User: How does a nanobody cover a largely helical site where hydrophobic side chains sit among charged and polar ones, without leaving buried polar groups short of partners? The target is a twin-arginine translocation signal domain-containing protein from Acidobacteriota.

Target sequence: MNRRNYLKTMAVAGAATAAVGEAAGAPPIQLHVDLDVEAAKEKELVSNFQTIFKPTISKQPGFVEVKLMKLRKAMKGSAPANTSYRLLISFQTEEQRVTWVATADHQRVWPSIEKNLKGDKFSAVLFDLA

Starting nanobody: EVQLVESGGGLVQPGGSLTLSCAASGFTFKRYVMAWYRQAPGKKRELVAYILIDGSANYMDSVKGRFTISRDNAKNSVYLQMNSLRAEDTAVYYCAKFIGFGSVGSESNYDYWGQGTLVTVSS

Computed backbone of the complex, before any changes:
Amino acid sequence: MNRRNYLKTMAVAGAATAAVGEAAGAPPIQLHVDLDVEAAKEKELVSNFQTIFKPTISKQPGFVEVKLMKLRKAMKGSAPANTSYRLLISFQTEEQRVTWVATADHQRVWPSIEKNLKGDKFSAVLFDLA
Amino acid sequence: EVQLVESGGGLVQPGGSLTLSCAASGFTFKRYVMAWYRQAPGKKRELVAYILIDGSANYMDSVKGRFTISRDNAKNSVYLQMNSLRAEDTAVYYCAKFIGFGSVGSESNYDYWGQGTLVTVSS
């Protein structure tokens, strides 16, 4: 069906497909959080990520991956403003990611990352994987 | 489109009670933290209470023991039961939807707001 057999609502056909509207064929989503990390707190950020944030988020339903990445350089164009690190968070679905953020576990551990930033501001953008 | 519609505000005497309601639509309600904020004349808008998806709640200190936030996922609604009302509770009360990122205690992390419902506590 349709181009690659997807679609909403049919009796697929062919292909025993249908597990279908299931997320089986849907790619995960990625949230990219740009962090402006206070230089004196870089080691604390990395430690808190590895020992507090990552173990907690890794147990959540729909979790795919999380990475803390240090910006090395802009290869072409300008680097994102106010970004020394990027936190990459991937879940199978956006609904699962939102559910995670709405849990007490998230609200308990997110400060371990946030407290290492210059000020209280950071930006986040959500991508669908094409 | 996301819509939040508050109701239940009104004039009440000190010591009285009101129940505010917020009907939500346009998003998967059960997956989002919901909050009540209030703004008194000439004051900054302040968090009153929020409720997590498991039903656990948090309150500003001045309303603890008097206000109760609750949610009904089948009706896509969040409520604020306000008891023992005081003059300083006079404000416009707003229902707000968490954006799904960051701290639920931060006002900047709420992306949709209702129009508000006025609560006046006065003799």
């Amino acid at each position: 069906m349709n181009r690659r057999n997807y679609l909403k609502t049919m009796a697929v056909a062919g292909a025993a497909t249908a597990a279908v509207g299931e997320a089986a064929g849907a790619p995960p989503i990625q949230l990219h959080v740009d962090l402006d990390v206070e230089a004196a707190k870089e080691k604390e950020l990395v430690s808190n990520f590895q020992t507090i944030f990552k173990p907690t988020i890794s147990k959540q339903p729909g979790f795919v991956e999380v990475k803390l990445m240090k910006l090395r350089k802009a290869m072409k164009g300008s680097a994102p403003a106010n970004t020394s690190y990027r936190l990459l968070i991937s879940f199978q679905t956006e609904e699962q990611r939102v559910t995670w953020v709405a849990t007490a576990d998230h609200q308990r551990v997110w400060p371990s990352i946030e407290k290492n930033l210059k000020g209280d501001k950071f930006s986040a953008v959500l991508f669908d994987l094409a | 489109e996301v819509q939040l519609v508050e109701s239940g505000g009104g004039l009440v005497q000190p010591g009285g009670s009101l129940t505010l309601s917020c009907a939500a639509s346009g998003f998967t309600f059960k997956r989002y933290v919901m909050a009540w904020y209030r703004q008194a004349p000439g004051k900054k808008r302040e968090l009153v209470a929020y409720i997590l998806i498991d039903g656990s709640a948090n309150y500003m200190d001045s309303v603890k023991g008097r206000f109760t936030i609750s949610r009904d996922n089948a009706k896509n609604s969040v409520y604020l039961q306000m008891n023992s009302l005081r003059a300083e509770d006079t404000a416009v009360y707003y229902c707000a939807k968490f954006i799904g990122f960051g701290s639920v205690g931060s006002e900047s992390n709420y992306d949709y707001w209702g129009q508000g419902t006025l609560v006046t506590v006065s003799s």

Expert: It has to combine nonpolar packing with well-placed hydrogen bonds. In the starting model, the binder's CDR1 and CDR2 lie along target residues E95 to A104, while CDR3 reaches target R97, Q107 and a hydrophobic patch. Numbering is sequential along each chain and follows no antibody scheme. All structures and effects described here come from computation, not experiment.

User: What does V33→I in CDR1 do?

Expert: Predicted binding is essentially unchanged. Binder V33 rests against target A102, and the longer isoleucine also reaches target Q107. The added contact brings no clear benefit, so the starting design remains the running best.

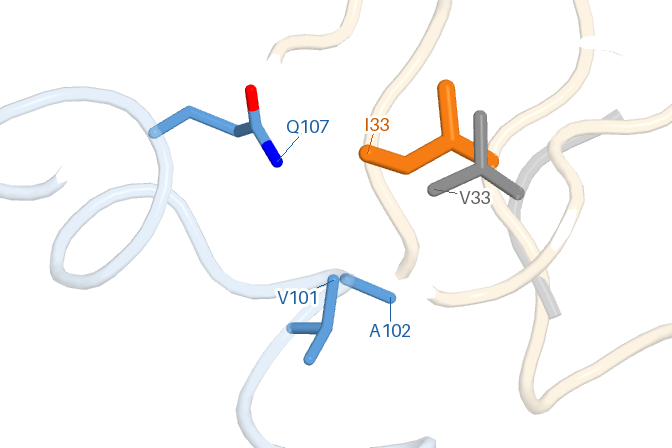
V33→I near target V101, A102 and Q107, with the old side chain gray, the new one orange and target residues blue. Only one of the repeated predictions is pictured each time, with dashes for its possible hydrogen bonds; the discussion ignores those that don't recur across predictions.

User: What about V33→W together with G100→V in CDR3?

Expert: Computed binding goes down sharply. Previously, binder V33 touched target A102 and the G100 backbone hydrogen-bonded to target R97; this variant cannot be placed reliably on the target. Added bulk may crowd the interface, but neither mutation can be blamed separately. Both are dropped.

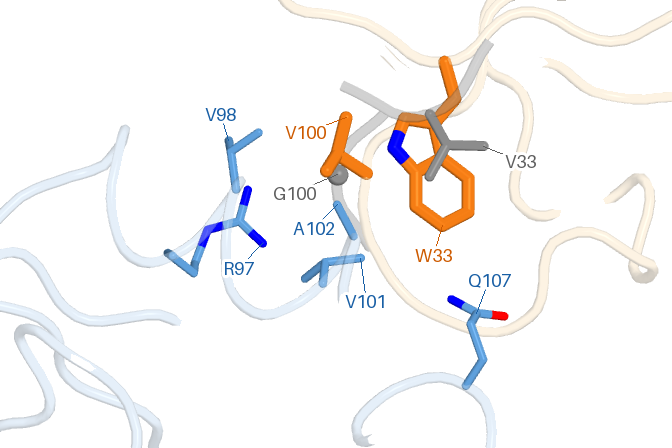
V33→W and G100→V with target R97, V98, V101, A102 and Q107.

User: How does T28→D in CDR1 fare?

Expert: It gives a better predicted binder and becomes the running best. Binder T28 only grazes target E95, and D28 has no lasting target contact. Binder R31 even loses its salt bridge to E95, so the contacts do not explain the gain.

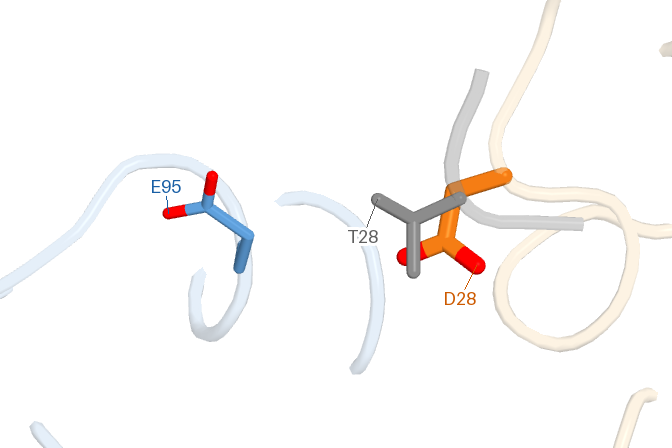
T28→D beside target E95.

User: On that background, what if V33→I is paired with F98→G in CDR3?

Expert: The modelled interface improves, and both mutations are carried forward. Binder I33 again adds target Q107 to its contact with A102, while position 98 gives up its contact with target V101. Binder I53 also gains a backbone-to-backbone hydrogen bond with target A102. Removing the ring may let the loops settle against the helix. V33→I alone made little difference earlier, but F98→G alone is untested, so the gain may need both.

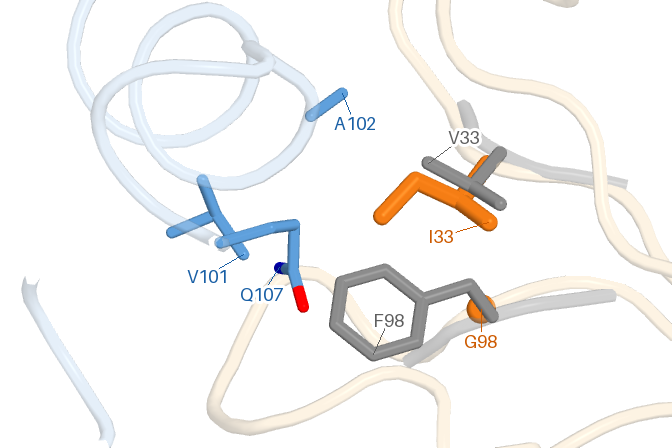
V33→I and F98→G with target V101, A102 and Q107.

User: What happens with I99→D and V104→P, both in CDR3?

Expert: The modelled interaction gets much weaker, and neither is kept. Binder position 99 has no stable target contact before or after. Proline, which has no backbone NH, still touches target Q107 but loses valine's backbone hydrogen bond to it. Binder G102 and I33 also let go of Q107, and binder F101 loses target W110. The loop may be shifting, though this pair cannot show which mutation is responsible.

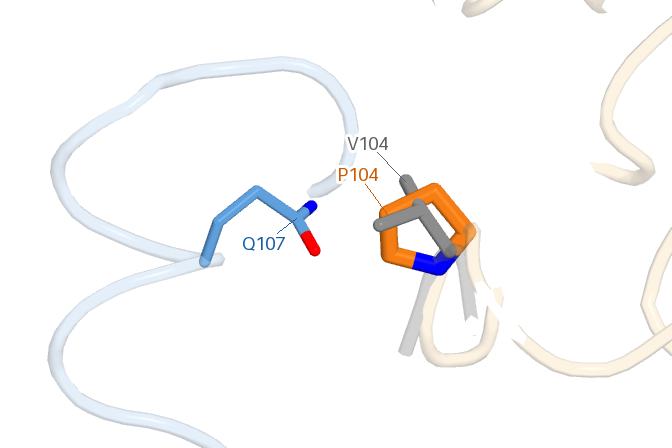
V104→P beside target Q107.

User: And G105→R, further along CDR3?

Expert: Computed binding stays about level. Neither glycine nor arginine holds a contact with the target, so the new charge probably faces solvent. The running best keeps G105.

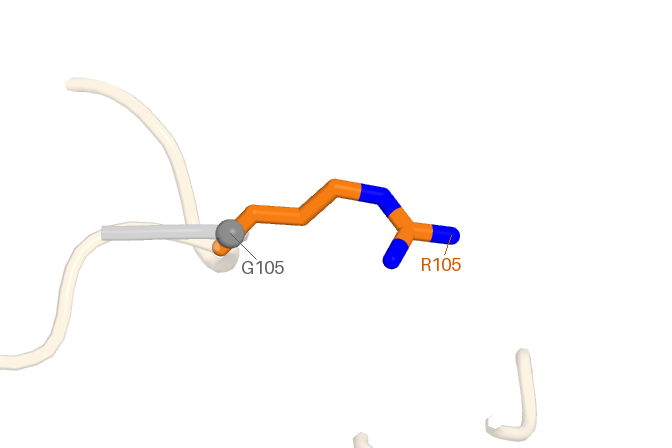
G105→R, with no target residue near enough to draw.

User: What does V104→T do?

Expert: Predicted binding hardly moves, and valine stays. Threonine has a similar branched shape and preserves both the packing and the backbone hydrogen bond with target Q107. Binder L52 now touches Q107 too, without evident benefit.

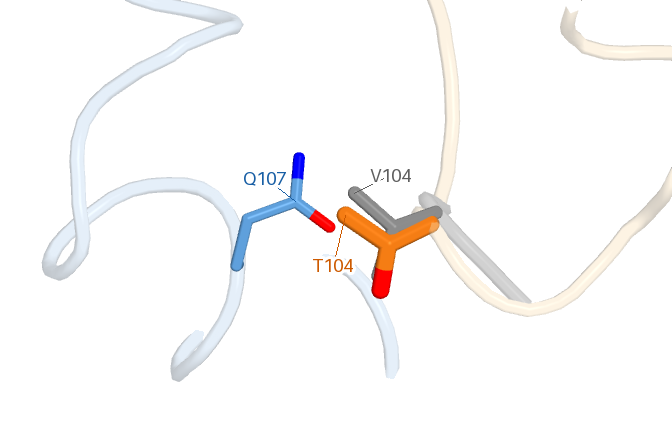
V104→T beside target Q107.

User: Back in CDR1, how does R31→K compare?

Expert: It is a poorer predicted binder, so arginine stays. Binder R31 lies against target E95 and hydrogen-bonds to target T99. Lysine keeps the E95 contact and forms a salt bridge there, but loses the T99 bond. Arginine's longer reach and broader set of hydrogen-bond donors seem to matter more here than pairing charges.

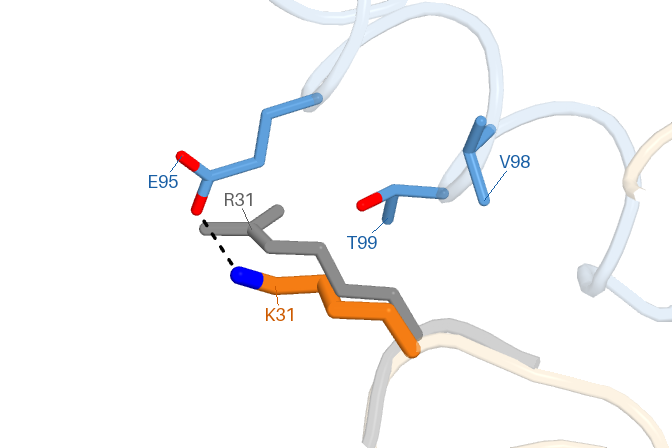
R31→K with target E95, V98 and T99.

User: What if R31→K comes with D54→S in CDR2?

Expert: Predicted binding is reduced relative to the running best, and the pair is dropped. Lysine again trades the bond with target T99 for a salt bridge to E95. Binder D54 brushes target A104, whereas serine has no stable contact, and binder I53 loses its backbone bond to target A102. D54→S does not rescue the lysine variant, though its own effect is unknown.

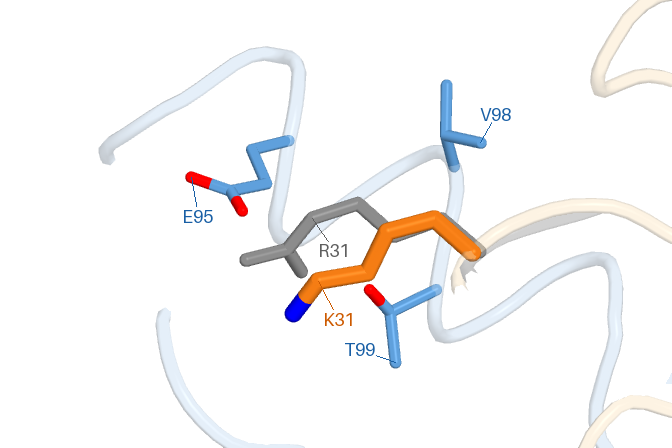
R31→K with target E95, V98 and T99.

User: What about F101→R in CDR3?

Expert: Computed binding goes down steeply. Binder F101 nestles among target L31, V33, W110, F122 and A124, a hydrophobic patch assembled from strand, helix and loop. With arginine, no dependable bound arrangement emerges. The likely reason is the cost of stripping water from a charged group in nonpolar surroundings that suit a phenyl ring. F101 stays.

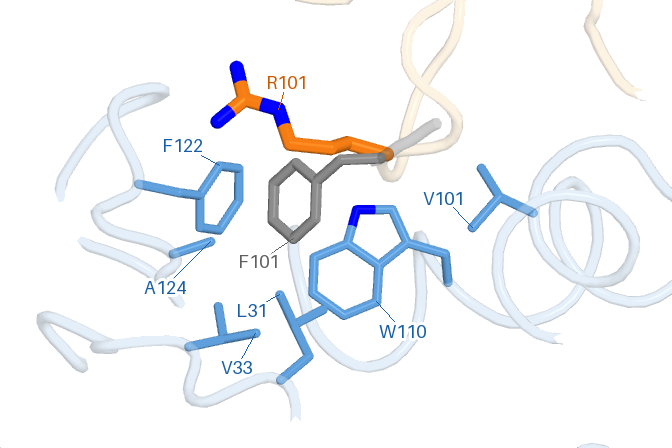
F101→R, laid onto the earlier design's pose, with target L31, V33, V101, W110, F122 and A124.

User: What does V104→P do by itself?

Expert: The modelled interaction is about as strong as before, and the running best stands. Proline only skims target Q107, the backbone bonds from binder positions 102 and 104 to Q107 disappear, and binder L52 touches it in place of I33. Those losses are evidently tolerable in this variant. The earlier large drop therefore points to I99→D, alone or in combination with proline, perhaps because a charge there disturbs the shape of CDR3.

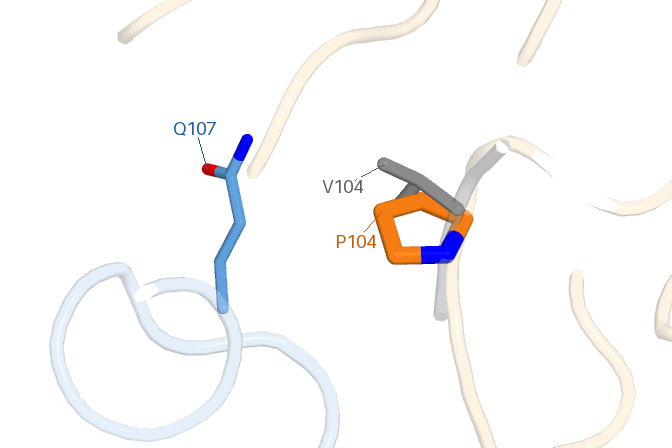
V104→P beside target Q107.

User: How about Y32→M in CDR1?

Expert: The modelled interface deteriorates, so tyrosine is retained. Both side chains lie against target V98, leaving no lost partner to explain the result. A rigid, flat ring may cover the valine or support CDR1 better than flexible methionine does.

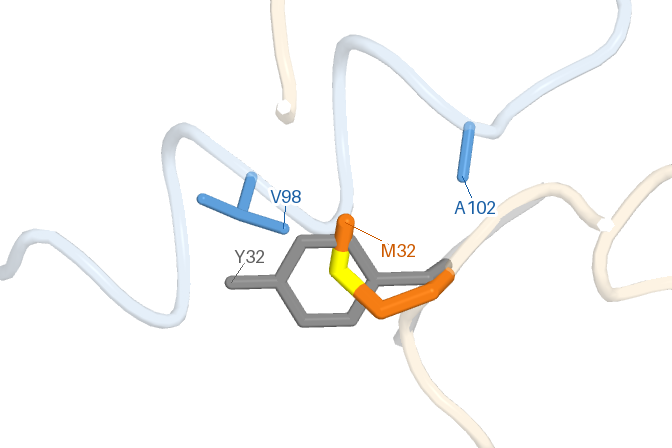
Y32→M with target V98 and A102.

User: What comes of G100→F?

Expert: Predicted binding is greatly reduced, and glycine stays. Phenylalanine presses against target R97 and V101, but the backbone hydrogen bond to R97 is gone. Binder I33 and G102 lose target Q107, although binder L52 gains it and R31 regains its salt bridge to target E95. A side chain here probably displaces the loop, which would also fit the earlier variant containing G100→V.

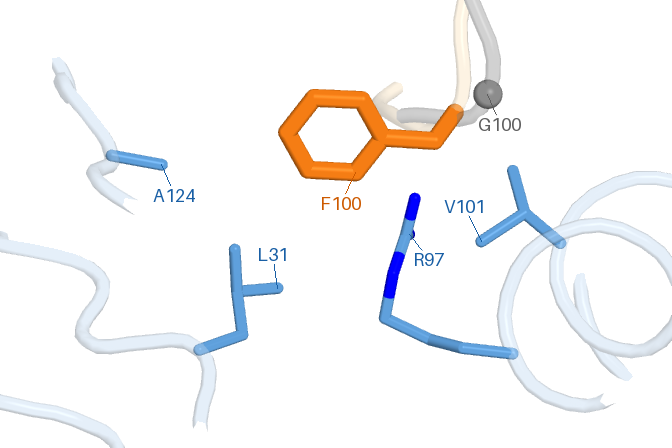
G100→F with target L31, R97, V101 and A124.

User: And I53→N in CDR2?

Expert: There is no appreciable change in computed binding. Asparagine keeps the packing and backbone bond with target A102, adds a hydrogen bond to the backbone of target T99 and touches target T103. The new bond may merely repay the cost of taking the amide out of water. I53 stays.

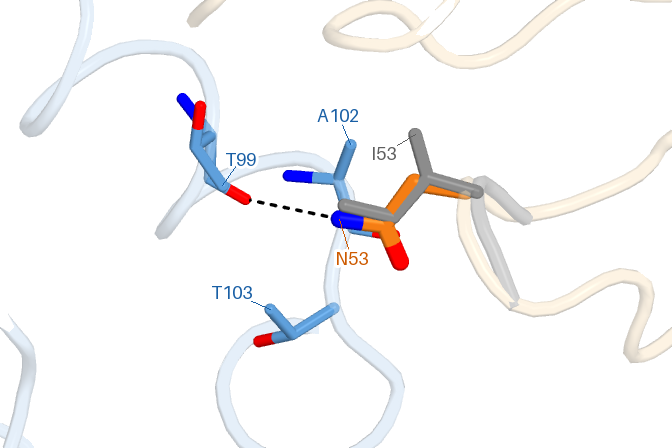
I53→N with target T99, A102 and T103.

User: What does V104→A do?

Expert: Computed binding goes up, making this variant the running best. Binder A104 keeps the backbone hydrogen bond to target Q107 but gives up valine's packing there. Binder L52 gains a contact with Q107, yet it does so with threonine and proline too, so that alone cannot explain the gain. Of these residues, only alanine both sheds bulk and keeps the bond, which may allow a less strained fit.

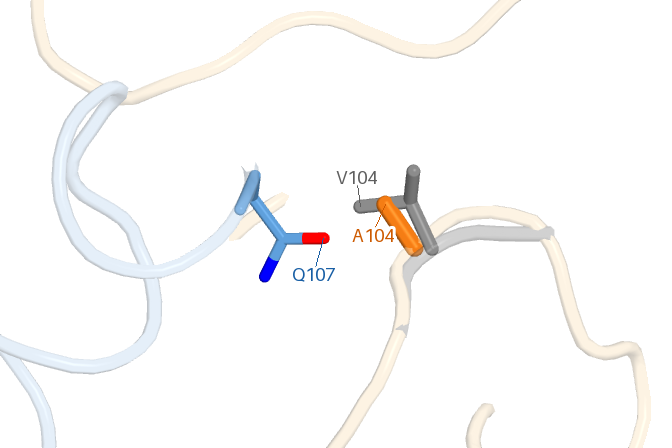
V104→A beside target Q107.

User: What about R31→Y with Y32→V?

Expert: This is a far poorer predicted binder, and both mutations are dropped. Binder Y31 touches and hydrogen-bonds to target E95 but lacks arginine's bond to target T99, while the short V32 no longer holds target V98. Both losses plausibly contribute, given the earlier single mutations at these positions, but their shares cannot be separated.

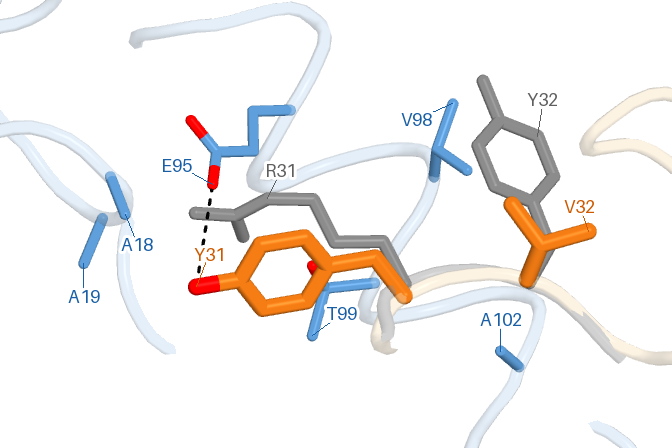
R31→Y and Y32→V with target A18, A19, E95, V98, T99 and A102.

User: Which design comes out best overall?

Expert: The one carrying T28→D, V33→I, F98→G and V104→A. Its predicted binding is much improved over the start, and its interface is modelled with confidence.

Final sequence: EVQLVESGGGLVQPGGSLTLSCAASGFDFKRYIMAWYRQAPGKKRELVAYILIDGSANYMDSVKGRFTISRDNAKNSVYLQMNSLRAEDTAVYYCAKGIGFGSAGSESNYDYWGQGTLVTVSS

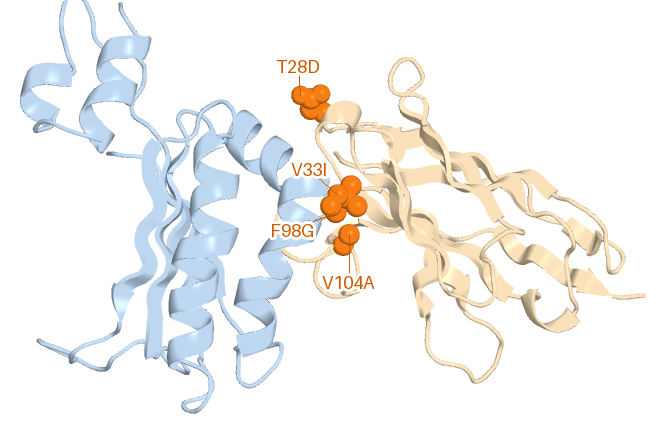
The whole final complex, with the target pale blue, the binder pale orange and side chains that differ from the start as orange spheres.

User: So what does this target want from a binder?

Expert: The predictions favor a hydrophobic ring at binder position 101, seated among target L31, V33, W110, F122 and A124. Around it they favor small residues that bond through their backbones: binder G100 to target R97, and binder G102 and A104 to target Q107.

Along the target's helix, they favor binder R31 reaching target T99, an aromatic Y32 over target V98, and binder I33, paired with G98, against target A102 and Q107. Binder L52 adds nonpolar contact with target A104 and Q107, while binder position 53 accepts isoleucine or asparagine, both keeping the backbone bond to target A102. Binder D28 is favored for reasons the contacts do not reveal.

The predictions argue against bulk at binder position 100, arginine at 101, methionine at 32, probably aspartate at 99, and giving up the bond to target T99 for one to E95. Extra contacts alone are a poor guide here, since several variants add them with no gain in predicted binding.